# A minibinder for a Flavobacterium host attachment protein

Target, the Flavobacterium host attachment protein: MKNWKKQTGVWIDSSEAVIITLFDGGENVTEIKSGIYYDDEIDKGASSRYGQEAHHYKYGKQNNNQLDHFLDNVISQVKESDELFIFGPAETKTKLHQKIYDEHLIDYRKLKSVQATNKMTPSEILANVKEFYKN

Starting binder: MEEEKKKKRRRYRIVYRLYDKDTGKPVGYFRVYSSVKNDLETLKSYFKFQLSDYLEKYPNYELEPLKAEEVEEEQ

In silico complex, binder last:
Amino acid sequence: MKNWKKQTGVWIDSSEAVIITLFDGGENVTEIKSGIYYDDEIDKGASSRYGQEAHHYKYGKQNNNQLDHFLDNVISQVKESDELFIFGPAETKTKLHQKIYDEHLIDYRKLKSVQATNKMTPSEILANVKEFYKN
Amino acid sequence: MEEEKKKKRRRYRIVYRLYDKDTGKPVGYFRVYSSVKNDLETLKSYFKFQLSDYLEKYPNYELEPLKAEEVEEEQ
């Protein structure tokens, strides 16, 4: 029986997010990379099948639509969480918080904290989320 | 100590690519790790469900599963 709270932490910066959801019996880790580029970012490992034949497209400087899509992706994956903790080294965490608030996408009482942090390894991110939700 | 139980356990790593069907351009990548063993179809269905609102909002976007593999500990 799953009556446990789903406790989620989101580490986020301008180009990626790591979402960790704790639940009874384990955790899930999701990494999301943004497609935000400047100029000729052509060798970012576009090794998909044949689709790399001319990936010289510029995803110009980040714009609000690209950021919104990235943030919407993150929000979609945490909508079912019971508690939410957002942290990271850049302004992106603040923008995520603001979007959640402005669009009424998640009950604000679920958002427990938004914290500025340094860059972290995946192991450090997991440990930080577990520490935050430690009883 | 209970949260530090043996960290060497099987994990599934699923790599998705998000791309725009209309333009053919990649938008981003997902790497998903689960500490709970499930078969690949269950994991794919689960994440399609989790992203259903997102994909409904952006109907031209598609998740393309690139690989799914069982892995041990990541360092």

All structures and binding effects here were computed, not measured, and could be mistaken.

## The first helix and second strand

Modelling L to F at position 51 and Y to E at position 54 suggested poorer binding than the starting binder, the initial template. The binder's L51 had rested on target Q77, and its Y54 on H69, D72 and N73. No reliable complex emerged. Trading an aromatic ring for an acid beside D72 may have hurt, though either swap could have been responsible.

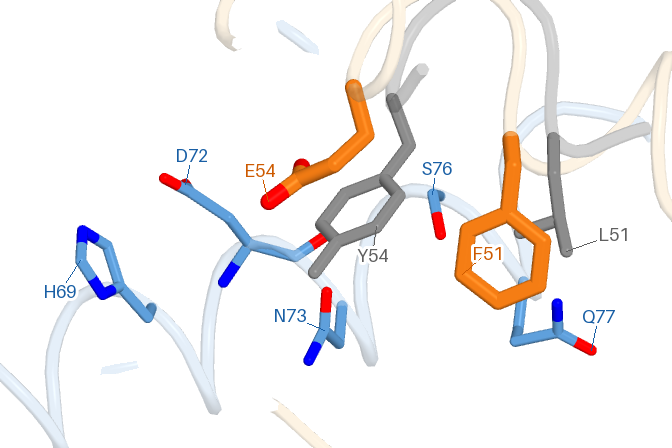
Y to E at position 54 and L to F at position 51 near target H69, D72, N73 and Q77, with old side chains gray, new ones orange and target residues blue. Dashes in these pictures mark polar contacts in a single prediction; the discussion ignores those that don't recur across predictions.

With R to Y at position 31 and L to F at position 51, the predicted association deteriorated. The binder's R31 had paired its backbone with target E31, close to the like-charged K33. This design's placement was also uncertain. Both designs carried F51, making it a suspect without isolating it.

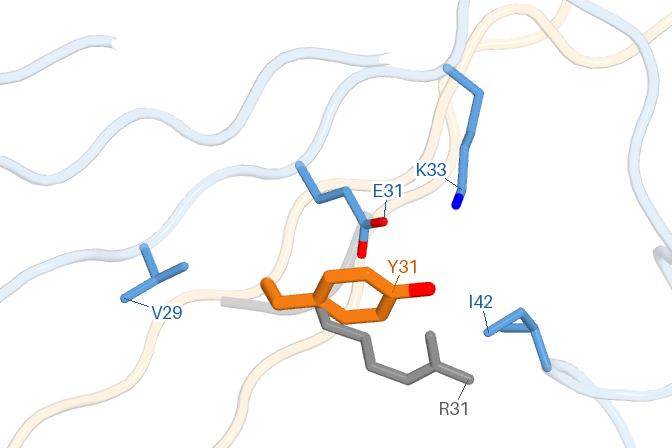
R to Y at position 31, with target V29, E31 and K33.

With S to H at position 35 and Y to V at position 58 in place, the binder was predicted to underperform the template. Its S35 had hydrogen-bonded to the backbone of target E27, while Y58 lay against H69 and D72 and bonded to the latter. Valine lacks tyrosine's reach and hydroxyl, but without a dependable model this explanation remained tentative.

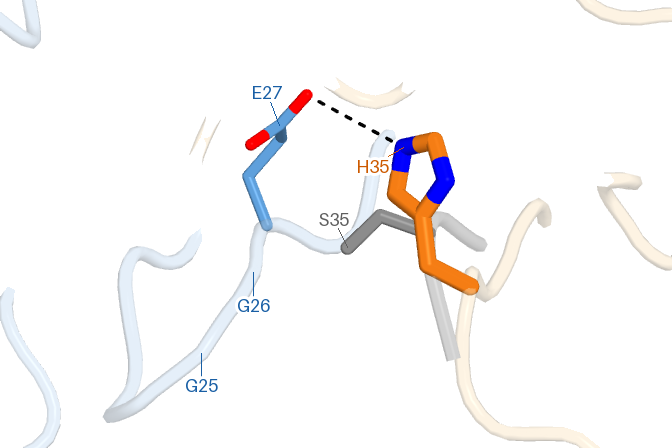
S to H at position 35, with target G25, G26 and E27.

The next swaps, Y to R at position 33 and S to V at position 34, fell below the template in predicted binding. The binder's Y33 had paired its backbone with target V29, and S34 had hydrogen-bonded to N28. The new design found no convincing position, leaving the cause open.

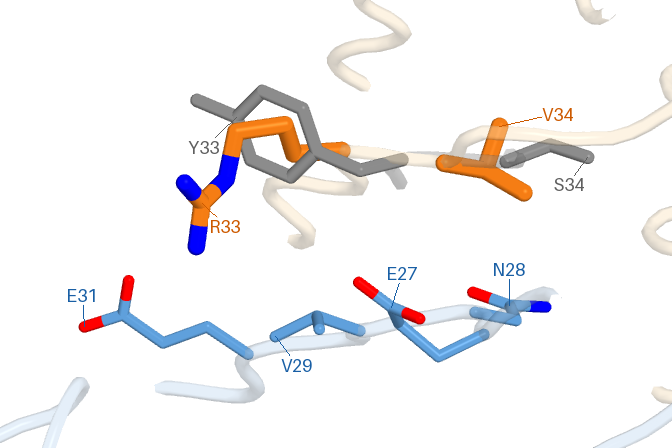
Y to R at position 33 and S to V at position 34, with target E27, N28, V29 and E31.

## The second strand and the loop beyond it

For the binder carrying V to G at position 36 and K to R at position 37, predicted association was strongly favored over the template. Its V36 had leaned on target F23, whereas glycine only grazed F23 and G25 through E27. Neither residue at 37 made lasting contact. Elsewhere, binder Y46 met target N28 and F49 met E80, while Y61 stopped resting on H69. Removing a branched side chain perhaps let the binder settle differently, though neither swap was tested alone. This became the template.

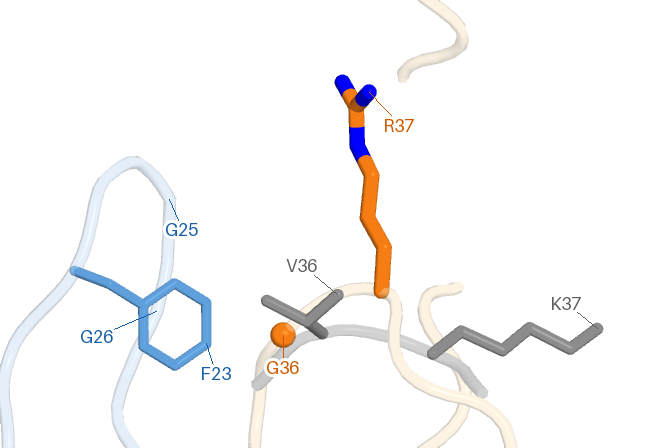
V to G at position 36 and K to R at position 37, with target F23, G25 and G26.

The binder bearing R to E at position 31 and F to L at position 49 was predicted to bind far worse. In the new template, R31 formed salt bridges with target E31, D39 and E41, and F49 lay against E80. No trustworthy complex resulted, but a glutamate among those acids would plausibly have been repelled.

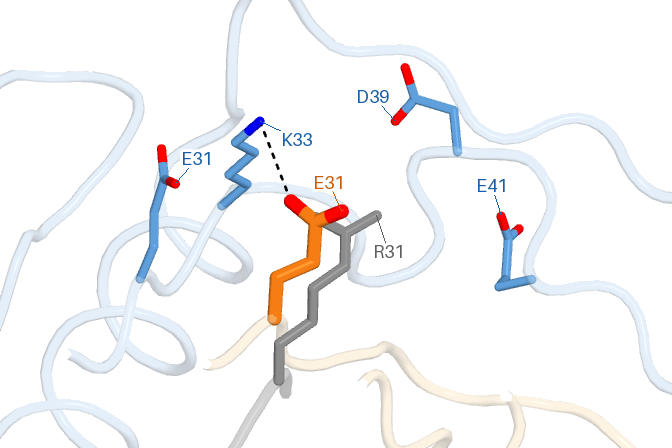
R to E at position 31, with target E31, K33, D39 and E41.

Modelling R to Y at position 31 and N to S at position 38 suggested much poorer binding, again without a settled placement. The binder's N38 had made no persistent contact, so suspicion fell on tyrosine, whose rigid ring may have suited the charged surface around target E31 poorly.

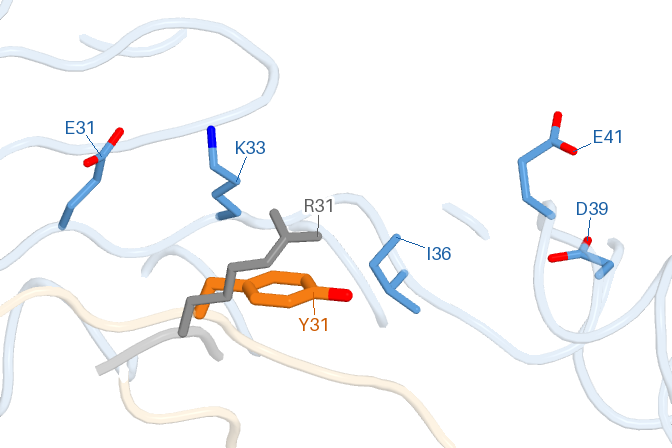
R to Y at position 31, with target E31, K33, D39 and E41.

## Where the strand and helix meet the target

With G to L at position 28 and Q to R at position 50, the predicted association improved. The binder's G28 had scarcely reached the target, but leucine nestled against I32, S34, F70 and N73, a partly hydrophobic patch. Arginine kept glutamine's contacts with target S76 and Q77 and extended hydrogen bonds to N28 and T30. Either could have helped, and both entered the template.

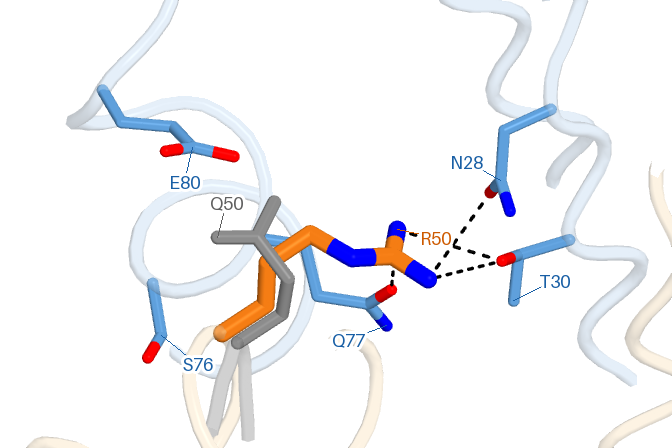
Q to R at position 50, with target N28, T30, S76, Q77 and E80.

With R to Y at position 50 and L to A at position 51 in place, the binder appeared to fall far short of the template in predicted binding. Tyrosine lay on target Q77 and E80 but lost arginine's hydrogen bonds, and alanine no longer reached Q77. The binder's Y54 and K57 also lost contacts, suggesting a loosened helix.

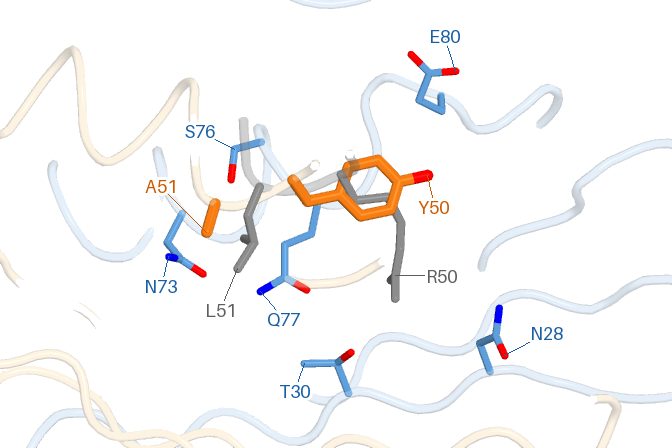
R to Y at position 50 and L to A at position 51, with target N28, T30, S76, Q77 and E80.

Swapping V to L at position 27 and Y to N at position 46 matched the template in the predictions, so it stayed. Leucine preserved the backbone pairing with target G35. Asparagine gave up tyrosine's contacts with target N28 and E80, which therefore seemed dispensable.

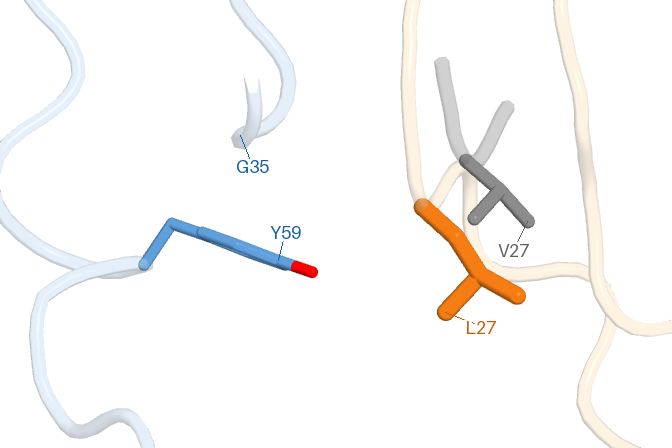
V to L at position 27, with target G35 and Y59.

For the binder carrying V to N at position 32 and K to R at position 57, predicted association was on par with the template, and neither swap was kept. Valine had only brushed the target, whereas asparagine hydrogen-bonded to N28, T30 and V29. Arginine retained the salt bridge to target D72 and added E103, but approached the positive K99. Extra polar contacts brought no evident gain, perhaps because such groups must first shed water.

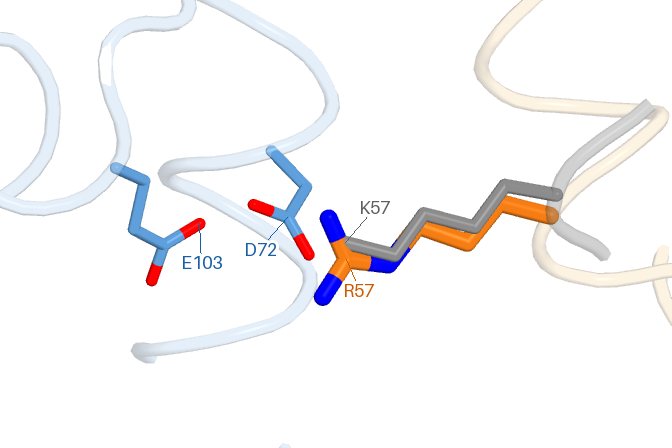
K to R at position 57, with target D72 and E103.

The binder bearing Y to S at position 46 and Y to T at position 58 underperformed the template in the modelling. Serine lost target N28 and E80. Threonine only skimmed H69 and lost D72, and binder R50 shed hydrogen bonds too. Since losing Y46 had been tolerated before, the missing ring at 58 was the likelier cause.

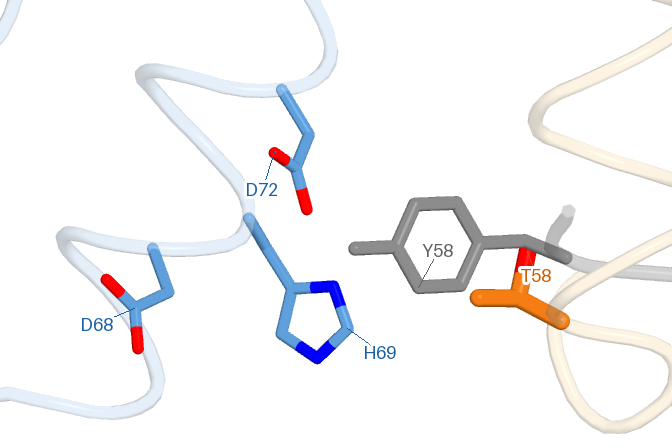
Y to T at position 58, with target D68, H69 and D72.

## Along the paired strands and their neighbors

Modelling R to A at position 31 and K to S at position 57 suggested unchanged binding, and the template stood. Alanine kept the backbone pairing with target E31 but not the salt bridge, while serine let go of D72. Neither charge seemed essential, so the earlier setbacks involving position 31 may have reflected what was introduced more than the loss of arginine.

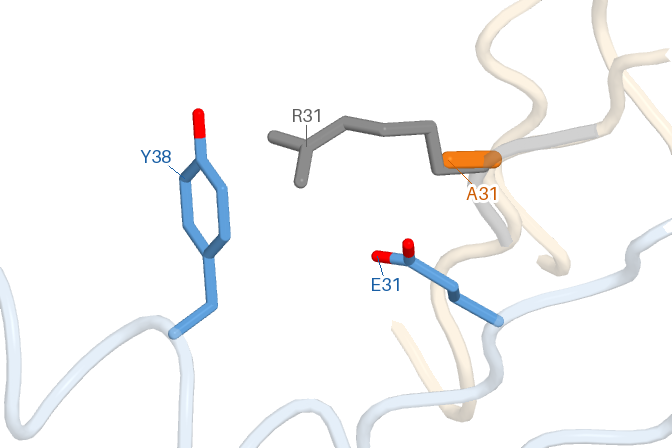
R to A at position 31, with target E31 and Y38.

With V to L at position 27 and L to A at position 28, the predicted association held, leaving the template unchanged. Position 27 still paired with target G35, but alanine withdrew from I32, F70 and N73. Leucine's snug fit at 28 apparently mattered little, hinting that R50 had supplied more of their joint gain.

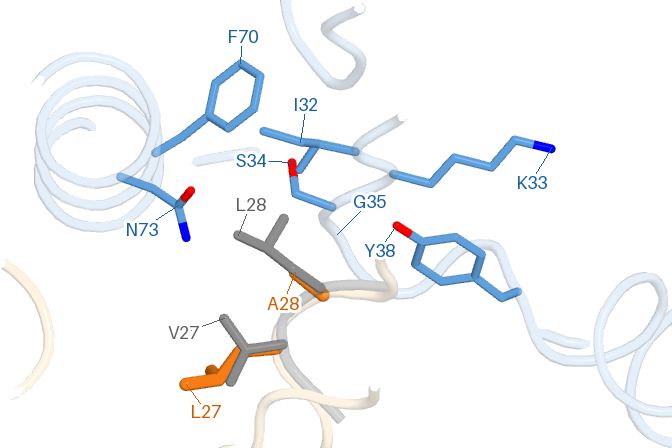
L to A at position 28 and V to L at position 27, with target I32, S34, G35, F70 and N73.

With S to K at position 34 and R to H at position 50 in place, the binder was predicted to trail the template. Lysine traded serine's bond to the target E27 backbone for contact with N28. Histidine kept the backbone bond to target S76 and touched E80, but lost the bonds to N28, T30 and Q77. As with tyrosine, a ring seemed a poor substitute for arginine's long, hydrogen-donating side chain.

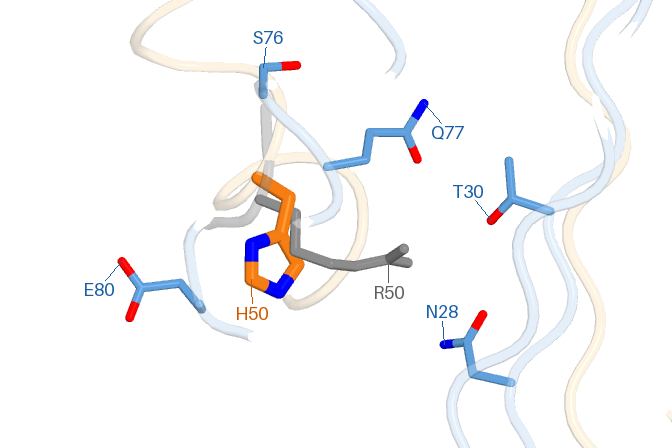
R to H at position 50, with target N28, T30, S76, Q77 and E80.

The swaps F to Y at position 30 and G to S at position 36 drew level with the template in predicted binding and were not adopted. Tyrosine stayed on target I32 and N73, bonding to N73 but leaving T30. Serine rested on target F23, suggesting that another small residue could replace glycine.

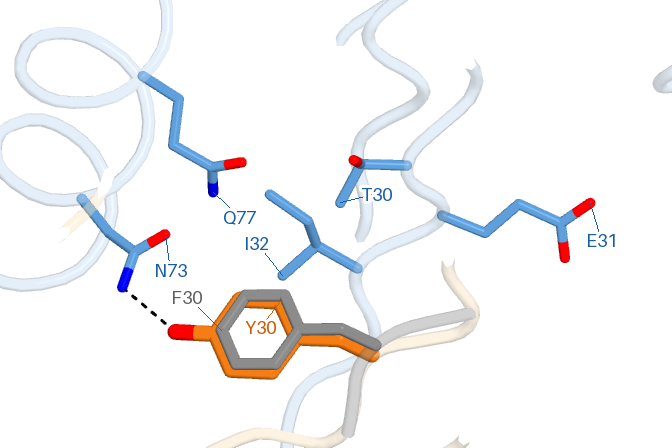
F to Y at position 30, with target T30, I32 and N73.

For the binder carrying R to Q at position 17 and S to V at position 34, predicted association was favored over the template. Its R17 had no stable partner, whereas glutamine hydrogen-bonded to the backbone of target G35 and Y37. Valine, well suited to strands, exchanged serine's bond to target E27 for contact with N28. Its earlier setback may have come from the accompanying R33 or the older template. Both swaps were kept, with their individual shares unresolved.

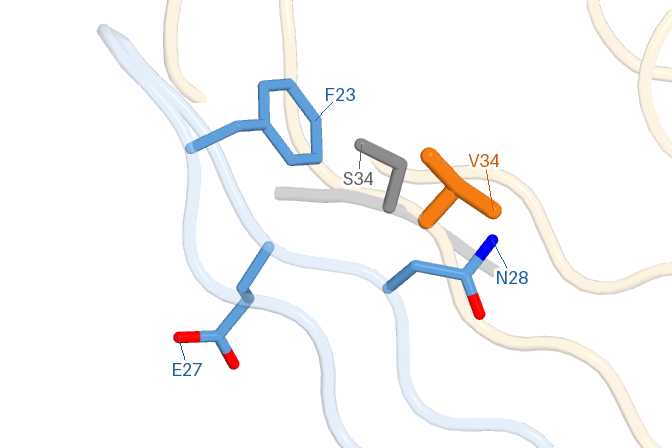
S to V at position 34, with target F23, E27 and N28.

## The whole interface

That last design was the best overall, with a confidently modelled interface and far better predicted binding than the start. It carried Q17, L28, V34, G36, R37 and R50.

Final binder: MEEEKKKKRRRYRIVYQLYDKDTGKPVLYFRVYVSGRNDLETLKSYFKFRLSDYLEKYPNYELEPLKAEEVEEEQ

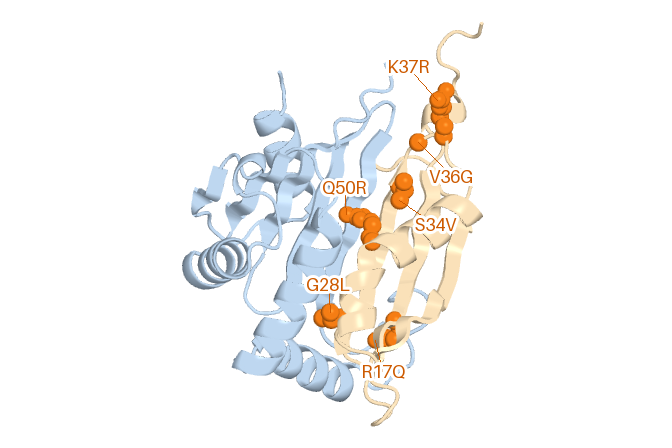
The final complex, with the target pale blue, the binder pale orange and side chains that differ from the start as orange spheres.

The predictions favored a binder strand whose positions 27, 29, 31, 33 and 35 paired backbone to backbone with target G35, K33, E31, V29 and E27. Around it, they favored an aromatic at 30 against target I32 and N73, a small residue at 36, and glutamine at 17 together with valine at 34.

Against the target's helix, they favored arginine at 50 and leucine at 51 by Q77, with tyrosines at 54 and 58 covering the H69 to N73 surface. Binder positions 27, 28, 32, 46 and 57 were more forgiving.

Since swaps always came in pairs, the cautions were inferences: avoid glutamate or tyrosine at 31, arginine at 33, rings at 50, phenylalanine or alanine at 51, an acid at 54 and short side chains at 58.